Researcher: The target is a bacterial NUDIX domain-containing protein: MVESAGILVYRSSPLEVLIAHPGGPLWTKRNEGSWSIPKGLIEAGESRIEAARREFVEETGLTLDLDDHSIPLGSIKLKSGKVVFAWAVEADLDVDDASFGTFEMQWPPKSGRLQSFPEIDQLRWVTPETATELLNPAQVALVDRLVAALQR

The starting minibinder is: HEEVKIIYELLSPKQIKLLKKIGSKEFMDILIVMVEMFKRAATKDKRKQNKVIEYYYDEVESLPDEEFKVAEYLLKRLDKKYFGIDVPVND

Backbone model:
Amino acid sequence: MVESAGILVYRSSPLEVLIAHPGGPLWTKRNEGSWSIPKGLIEAGESRIEAARREFVEETGLTLDLDDHSIPLGSIKLKSGKVVFAWAVEADLDVDDASFGTFEMQWPPKSGRLQSFPEIDQLRWVTPETATELLNPAQVALVDRLVAALQR
Amino acid sequence: HEEVKIIYELLSPKQIKLLKKIGSKEFMDILIVMVEMFKRAATKDKRKQNKVIEYYYDEVESLPDEEFKVAEYLLKRLDKKYFGIDVPVND
């Protein structure tokens, strides 16, 4: 089973969540329904929360301390059967401090040219309403769960 | 060309029929790049392989229904072929 872990960072007054747009030429013209929390595959010998923290730092270049006040959001499942485990963490991060990790891809197709692209090309604070419009539909439940948890 | 041969070798007859019905050059280019990325990652460490897996599971999720079916099938076959990860396919 393909399993990933990620972090939904939020801040209050007003409530906003931090979401990311994937980089690379296959994503350049996609917006609504294409955004994601920072996340990545869990490595062998790694706990879910360790993977979530590691991927957040690798993808955004921002540091984040998980503490006793992190909110478990459970999991969601993609159409393909991929599972994402998530936690919410309160932090007021400055997105201008981000430094995105990169990956290589042959582009254009069949060109033999290997090019470097950012893993994430945008990182934004958005309201829950905007997050619902921009996130991959399977991930919208994570925002709903956060909102519900904060009302308790 | 080699990536095209791999695509036709890995797809089932049902998925080949659907691929031809779609008939999109842009979609075929997506599949070709996916094969290239898996093949290139096959000689690299697990972390780099995982980045390829993560990227394409997300990419496939966003495709229209018929493209999703073909791409998901191919993705799972590539996962098995190049990384030894046995994920059930829907045909």
């Amino acid at each position: 089973m393909v399993e990933s872990a990620g972090i939904l960072v939020y801040r209050s007054s007003p409530l906003e969540v931090l979401i990311a747009h994937p980089g690379g030429p296959l994503w350049t013209k996609r917006n609504e329904g294409s955004w994601s929390i920072p996340k990545g595959l869990i490595e062998a010998g790694e706990s879910r929360i360790e993977a979530a923290r590691r991927e957040f730092v690798e993808e955004t270049g921002l540091t984040l301390d998980l503490d006793d006040h992190s909110i478990p959001l459970g999991s969601i499942k993609l159409k393909s059967g991929k599972v994402v485990f998530a936690w919410a963490v309160e932090a007021d991060l400055d997105v201008d401090d981000a430094s995105f990790g990169t990956f290589e891809m042959q582009w254009p197709p069949k060109s033999g040219r290997l090019q470097s692209f950012p893993e994430i090309d945008q990182l934004r604070w958005v309201t829950p309403e905007t997050a619902t419009e921009l996130l991959n539909p399977a991930q919208v439940a994570l925002v709903d769960r956060l909102v519900a948890a904060l009302q308790r | 060309h080699e990536e095209v041969k791999i695509i036709y070798e890995l797809l089932s007859p049902k998925q080949i029929k659907l691929l031809k019905k779609i008939g999109s050059k842009e979609f075929m280019d997506i599949l070709i790049v996916m094969v290239e990325m898996f093949k290139r990652a096959a000689t690299k460490d697990k972390r780099k392989q995982n980045k390829v897996i993560e990227y394409y599971y997300d990419e496939v999720e966003s495709l229209p229904d018929e493209e999703f079916k073909v791409a998901e099938y191919l993705l799972k076959r590539l996962d098995k072929k190049y990384f030894g990860i046995d994920v059930p396919v829907n045909d």

Modeller: Every structure, gain, loss and tie here is computed, not measured.

Researcher: Is binding preserved, improved or reduced following Val33Ser/Glu72Asp in the binder?

Modeller: Greatly improved, in the prediction, so this becomes the incumbent. Val33 lies against target Met105, Trp107 and Pro109, whereas serine only grazes that area. Asp72 keeps glutamate's contact with target Ser80, and binder Glu36 gains a hydrogen bond to the target's Lys110 backbone. Neither swap can take the credit alone.

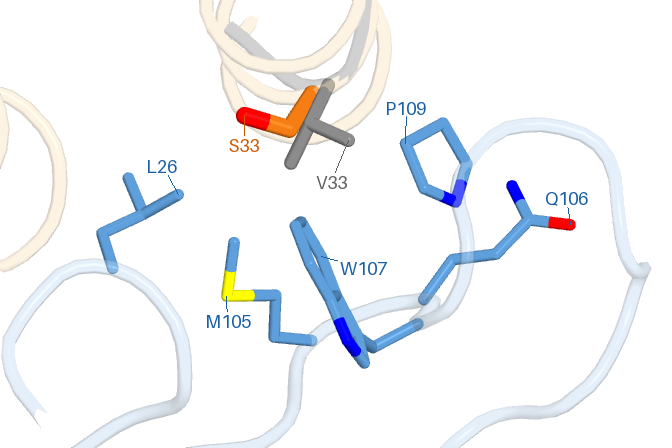
Val33Ser, old side chain gray and new orange, with target Met105, Trp107 and Pro109 in blue. In every panel, a dashed line is a polar contact in that particular model; the discussion ignores those that don't recur across predictions.

Researcher: True or false: Asn50Leu/Tyr56Ile would outperform the incumbent.

Modeller: False, it is predicted to underperform badly. Leu50 keeps target Leu41 and adds Glu43, but Ile56 loses tyrosine's contact with target Leu26. The cost may be that loss, or a greasy group beside a charge.

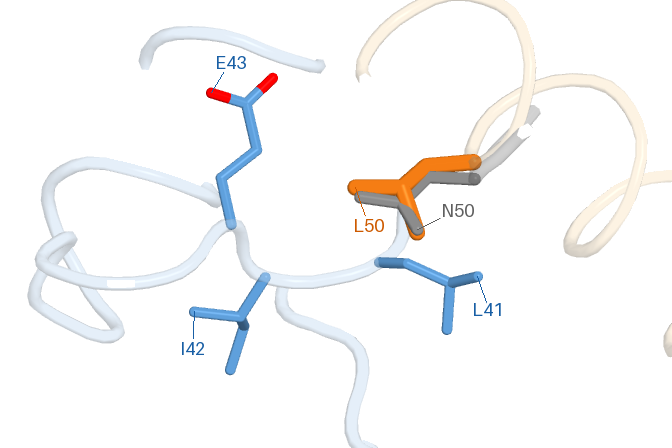
Asn50Leu with target Leu41 and Glu43.

Researcher: How does Glu36Gly/Tyr55Val stack up on binding?

Modeller: Behind the incumbent, as modelled. Glycine gives up hydrogen bonds to target Gln106 and the Lys110 backbone, and may loosen its helix. Valine loses the ring's contacts with target Leu26, Trp27 and Phe103.

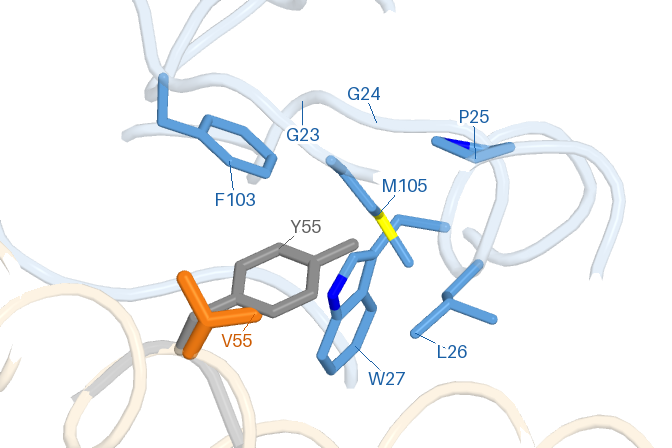
Tyr55Val with target Leu26, Trp27 and Phe103.

Researcher: Does Asp58Gln/Lys76Gln leave the target more firmly bound?

Modeller: No, far less firmly, by prediction. Gln58 touches target Pro22 and Trp27 but forfeits salt bridges to Lys39 and Lys82, while Gln76 drops a hydrogen bond to the target's Ser80 backbone. Removing an acid from those lysines plausibly hurts.

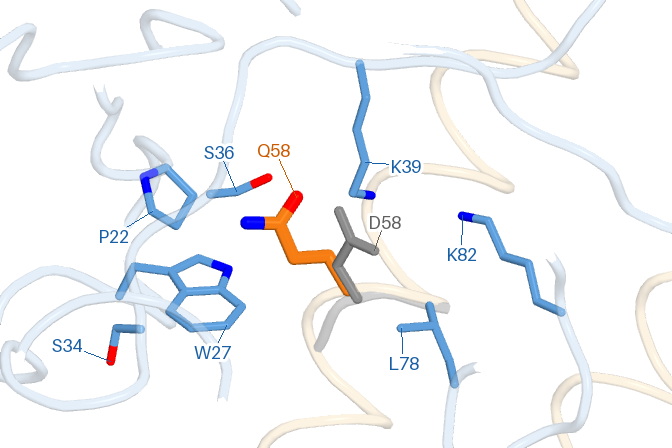
Asp58Gln with target Pro22, Trp27, Lys39 and Lys82.

Researcher: Does Met37Ile/Glu59Gln bind more tightly than the incumbent?

Modeller: No, the expected binding is weaker. Ile37 still meets target Met105. Gln59 keeps target Leu26 and adds Trp27 but loses the salt bridge to Arg30, perhaps without enough nonpolar contact in return.

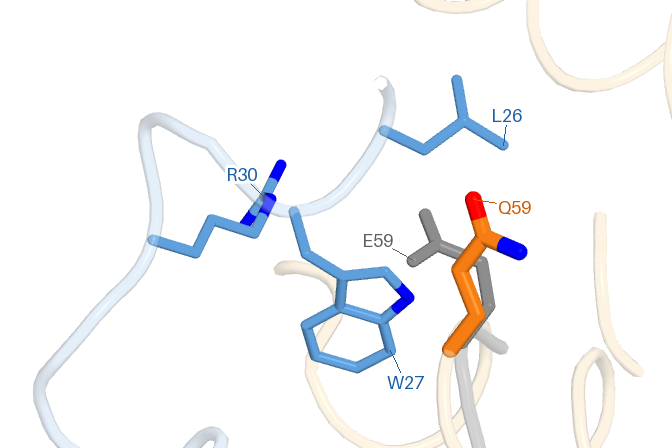
Glu59Gln with target Leu26, Trp27 and Arg30.

Researcher: Is Glu61Leu/Ser62Glu worth it?

Modeller: Probably not; binding is predicted to fall sharply. Leu61 stays against target Leu78 and Lys79 but loses the hydrogen bonding to Lys79. Glu62 trades serine's hydrogen bonding with target Arg30 for Ser34. Nonpolar contact may be a poor substitute along the Lys79 loop.

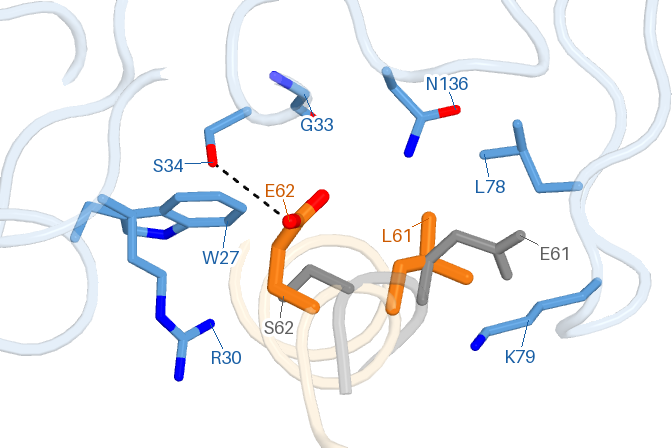
Glu61Leu/Ser62Glu with target Arg30, Ser34, Leu78 and Lys79.

Researcher: Is binding preserved, improved or reduced following Glu59Leu?

Modeller: Improved, as computed, making this the incumbent. Leucine gives up the salt bridge to target Arg30 but nestles against Leu26, Trp27 and Arg30. This lone swap suggests the patch rewards hydrophobic contact over charge pairing.

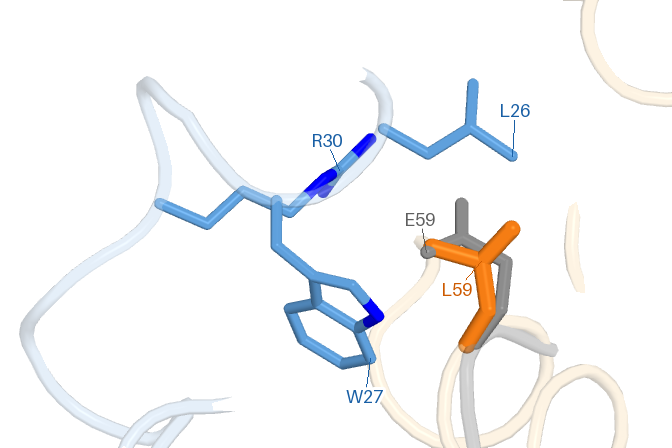
Glu59Leu with target Leu26, Trp27 and Arg30.

Researcher: True or false: Tyr55Ala/Phe68Met would outperform the incumbent.

Modeller: False, a tie is predicted, and the incumbent stays. Alanine loses target Trp27, Phe103 and a hydrogen bond to the Gly23 backbone. Met68 leaves target Ser80 but keeps Lys79, which gains a salt bridge from binder Asp65. Tyr55 appears less essential than its contacts suggest.

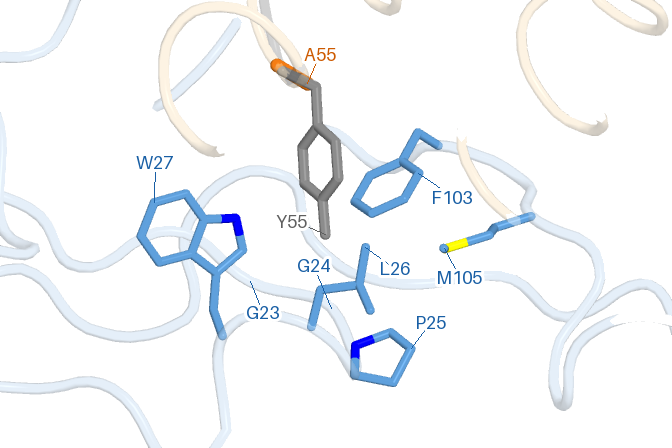
Tyr55Ala with target Gly23, Trp27 and Phe103.

Researcher: How does Leu59Glu/Glu61Arg stack up?

Modeller: Far behind on predicted binding. Glu59 undoes the leucine gain, retaining only target Trp27. Arg61 loses the hydrogen bonding to target Lys79 and brings positive charge near Lys39 and Lys82, which probably repel it.

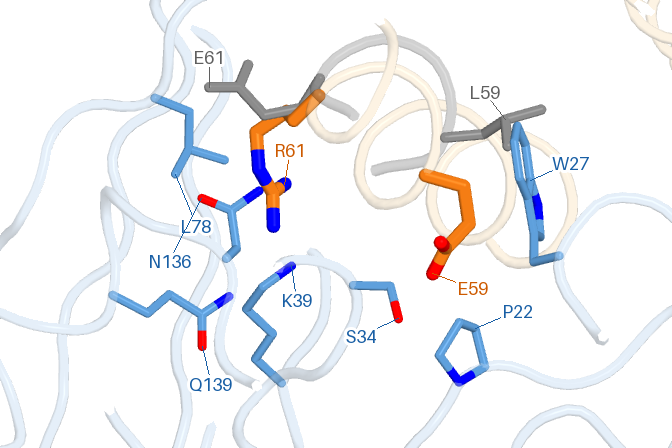
Leu59Glu/Glu61Arg with target Trp27, Lys39, Leu78 and Asn136.

Researcher: I'm curious whether Met37Leu/Ile53Trp holds the target more firmly.

Modeller: No, much less firmly, as modelled. Leu37 loses methionine's contacts with target Phe103, Glu104 and Met105. Trp53 only skims target Leu41, where isoleucine sits snugly. Shape may matter more than greasiness at these sites.

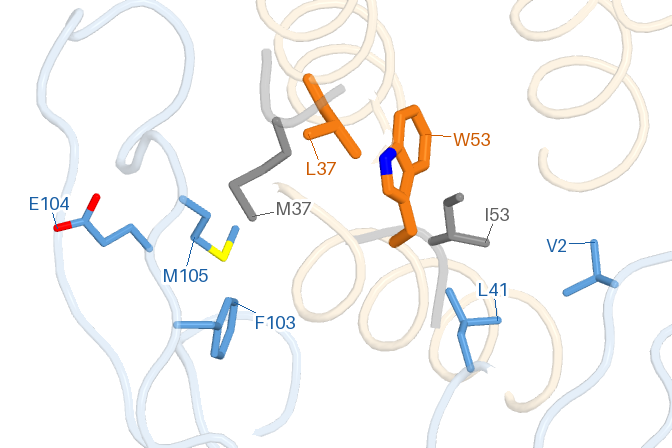
Met37Leu/Ile53Trp with target Leu41, Phe103, Glu104 and Met105.

Researcher: Does His1Ser/Asp79Met bind more tightly?

Modeller: Yes, tighter binding is predicted, and both swaps carry forward. Before and after, binder position 1 only brushes target Lys110, and position 79 target Val2. The contacts don't explain this gain.

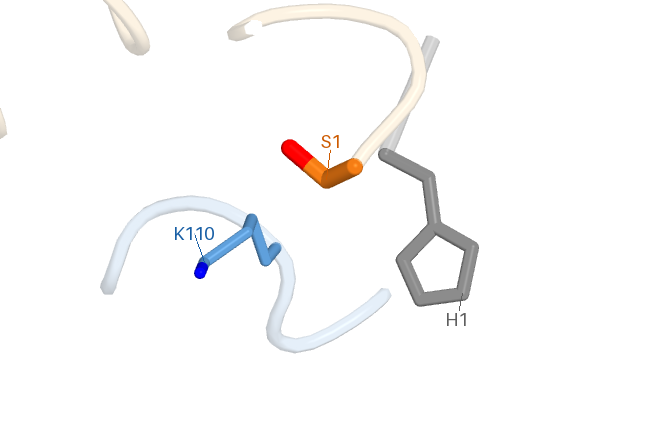
His1Ser with target Lys110.

Researcher: What about Ser33Leu/Leu59Tyr? Worth it?

Modeller: Not for binding; little change is expected, so the incumbent stands. Leu33 reaches target Gln106 and Trp107, while Tyr59 keeps target Leu26 and Trp27 but leaves Arg30. Binder Glu36 loses its hydrogen bond to Gln106, so gains and losses may cancel.

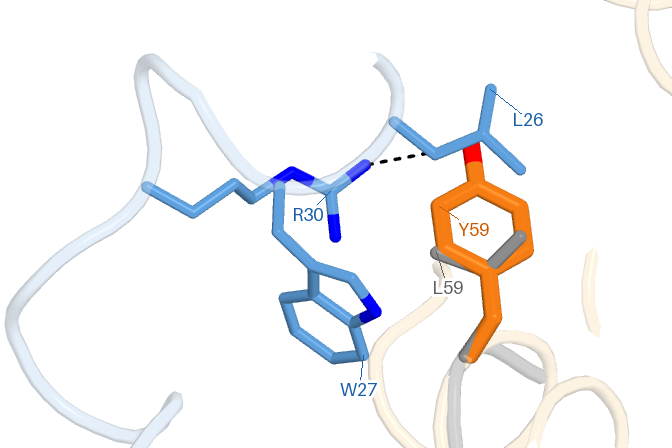
Leu59Tyr with target Leu26, Trp27 and Arg30.

Researcher: Is binding preserved, improved or reduced following Glu54Phe/Tyr57His?

Modeller: Heavily reduced, in the prediction. Glu54 hydrogen-bonds to target Ser4 and forms salt bridges with Lys39 and Lys82; phenylalanine merely leans on Lys39 and Gly40. His57 loses target Val2 but hydrogen-bonds to Ser80. The missing acid is a likely cause, though this step doesn't isolate it.

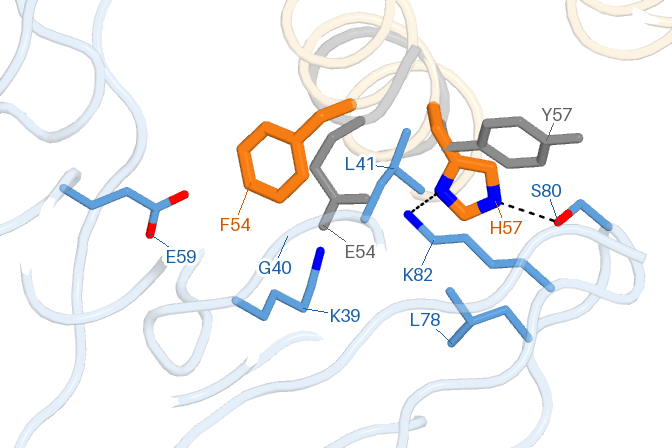
Glu54Phe/Tyr57His with target Lys39, Gly40, Ser80 and Lys82.

Researcher: True or false: Glu54Trp/Asp72His would outperform the incumbent.

Modeller: False, it is computed to bind far worse. His72 still meets target Ser80. Trp54 spreads over target Val2, Glu3, Ser4, Leu41 and Lys82 without glutamate's polar bonds, again suggesting that bulk cannot replace charge there.

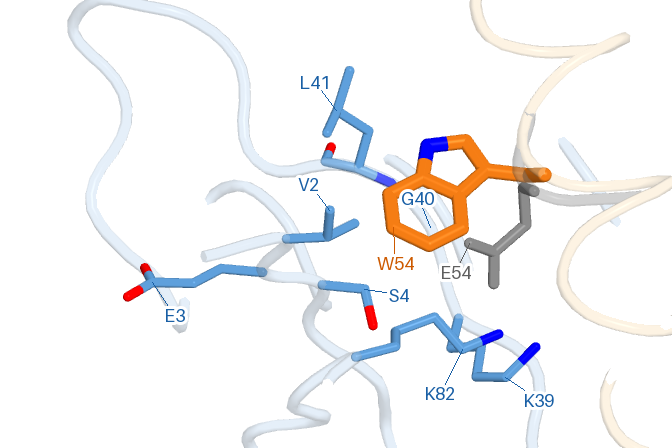
Glu54Trp with target Ser4, Lys39, Leu41 and Lys82.

Researcher: How does Ser33Ile stack up?

Modeller: Roughly level in predicted binding, so serine stays. Isoleucine settles against target Met105, Trp107 and Pro109, but binder Ile32 and Glu36 lose Pro109. Since a valine-like residue ties with serine, the first step's gain may owe more to Asp72.

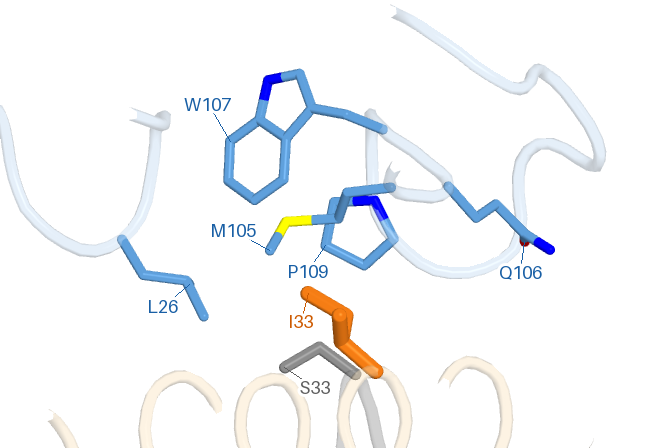
Ser33Ile with target Met105, Trp107 and Pro109.

Researcher: Does Ile30Val/Arg47Glu leave the target more firmly bound?

Modeller: No, about as firmly, by prediction, and neither swap is kept. Binder position 30 remains at the fringe of target Leu26. Glu47 loses salt bridges to target Glu43 and Glu58 and faces Glu43's like charge, but relief of arginine's repulsion with target Arg54 may compensate.

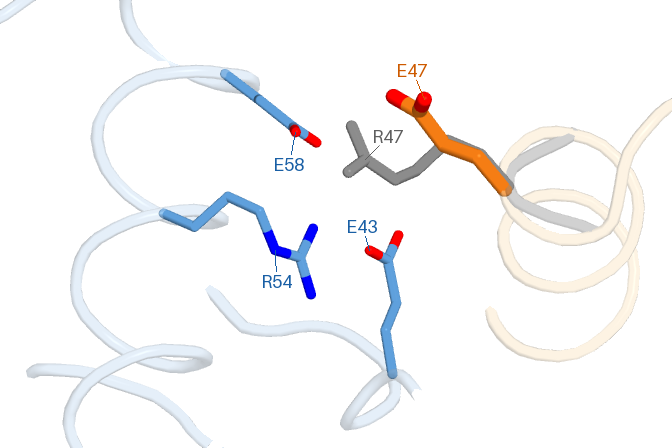
Arg47Glu with target Glu43, Arg54 and Glu58.

Researcher: Does Asp45Ser/Glu66Asp bind more tightly?

Modeller: No, about as tightly, as modelled, so the incumbent remains. Neither position has a lasting contact with the target before or after.

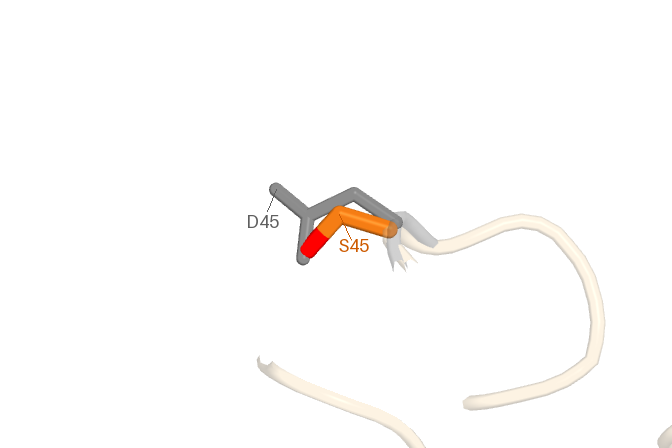
Asp45Ser, with no target residue near enough to draw.

Researcher: Is Thr43Asn/Lys80Leu worth it?

Modeller: Not for binding; no real change is expected, and the swaps are dropped. Neither the old nor the new side chains engage the target consistently.

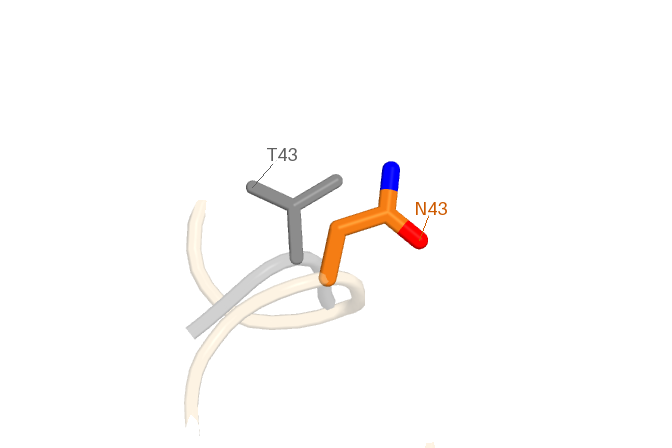
Thr43Asn, with no target residue close enough to show.

Researcher: Which design comes out best overall?

Modeller: The one carrying His1Ser/Val33Ser/Glu59Leu/Glu72Asp/Asp79Met, predicted to bind far better than the start, with a confidently modelled interface: SEEVKIIYELLSPKQIKLLKKIGSKEFMDILISMVEMFKRAATKDKRKQNKVIEYYYDLVESLPDEEFKVADYLLKRLMKKYFGIDVPVND

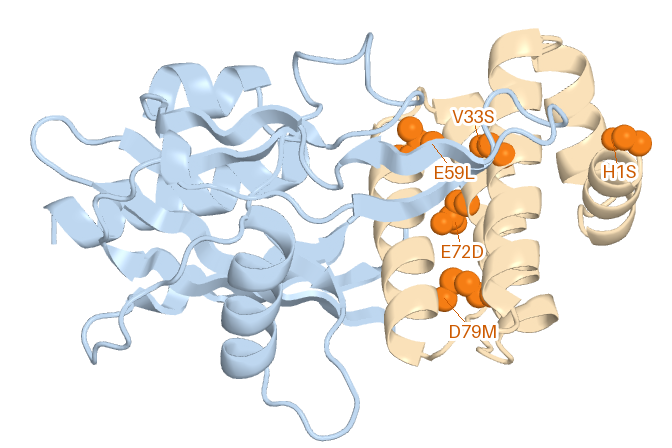
The final complex, target pale blue and binder pale orange, with side chains that differ from the start as orange spheres.

Researcher: What does this target want from a binder?

Modeller: The predictions favor a helix with acids at binder positions 54 and 58 facing target Lys39 and Lys82, and glutamate at 61 hydrogen-bonding to target Lys79. Every step removing one of these fares far worse, though always alongside another swap.

The cleanest evidence is for leucine at binder position 59, against target Leu26 and Trp27. Paired swaps also favor keeping binder Tyr56 on target Leu26, Met37 on target Met105, Ile53 on target Leu41, Glu36 by target Gln106, and Asp72 and Lys76 by target Ser80. Binder Ser1 and Met79 help as a pair for unclear reasons, while positions 33, 43, 45, 47, 66 and 80 appear tolerant.

The predictions argue against aromatics in place of binder Glu54, positive charge near the target's lysines, and extra bulk at position 53.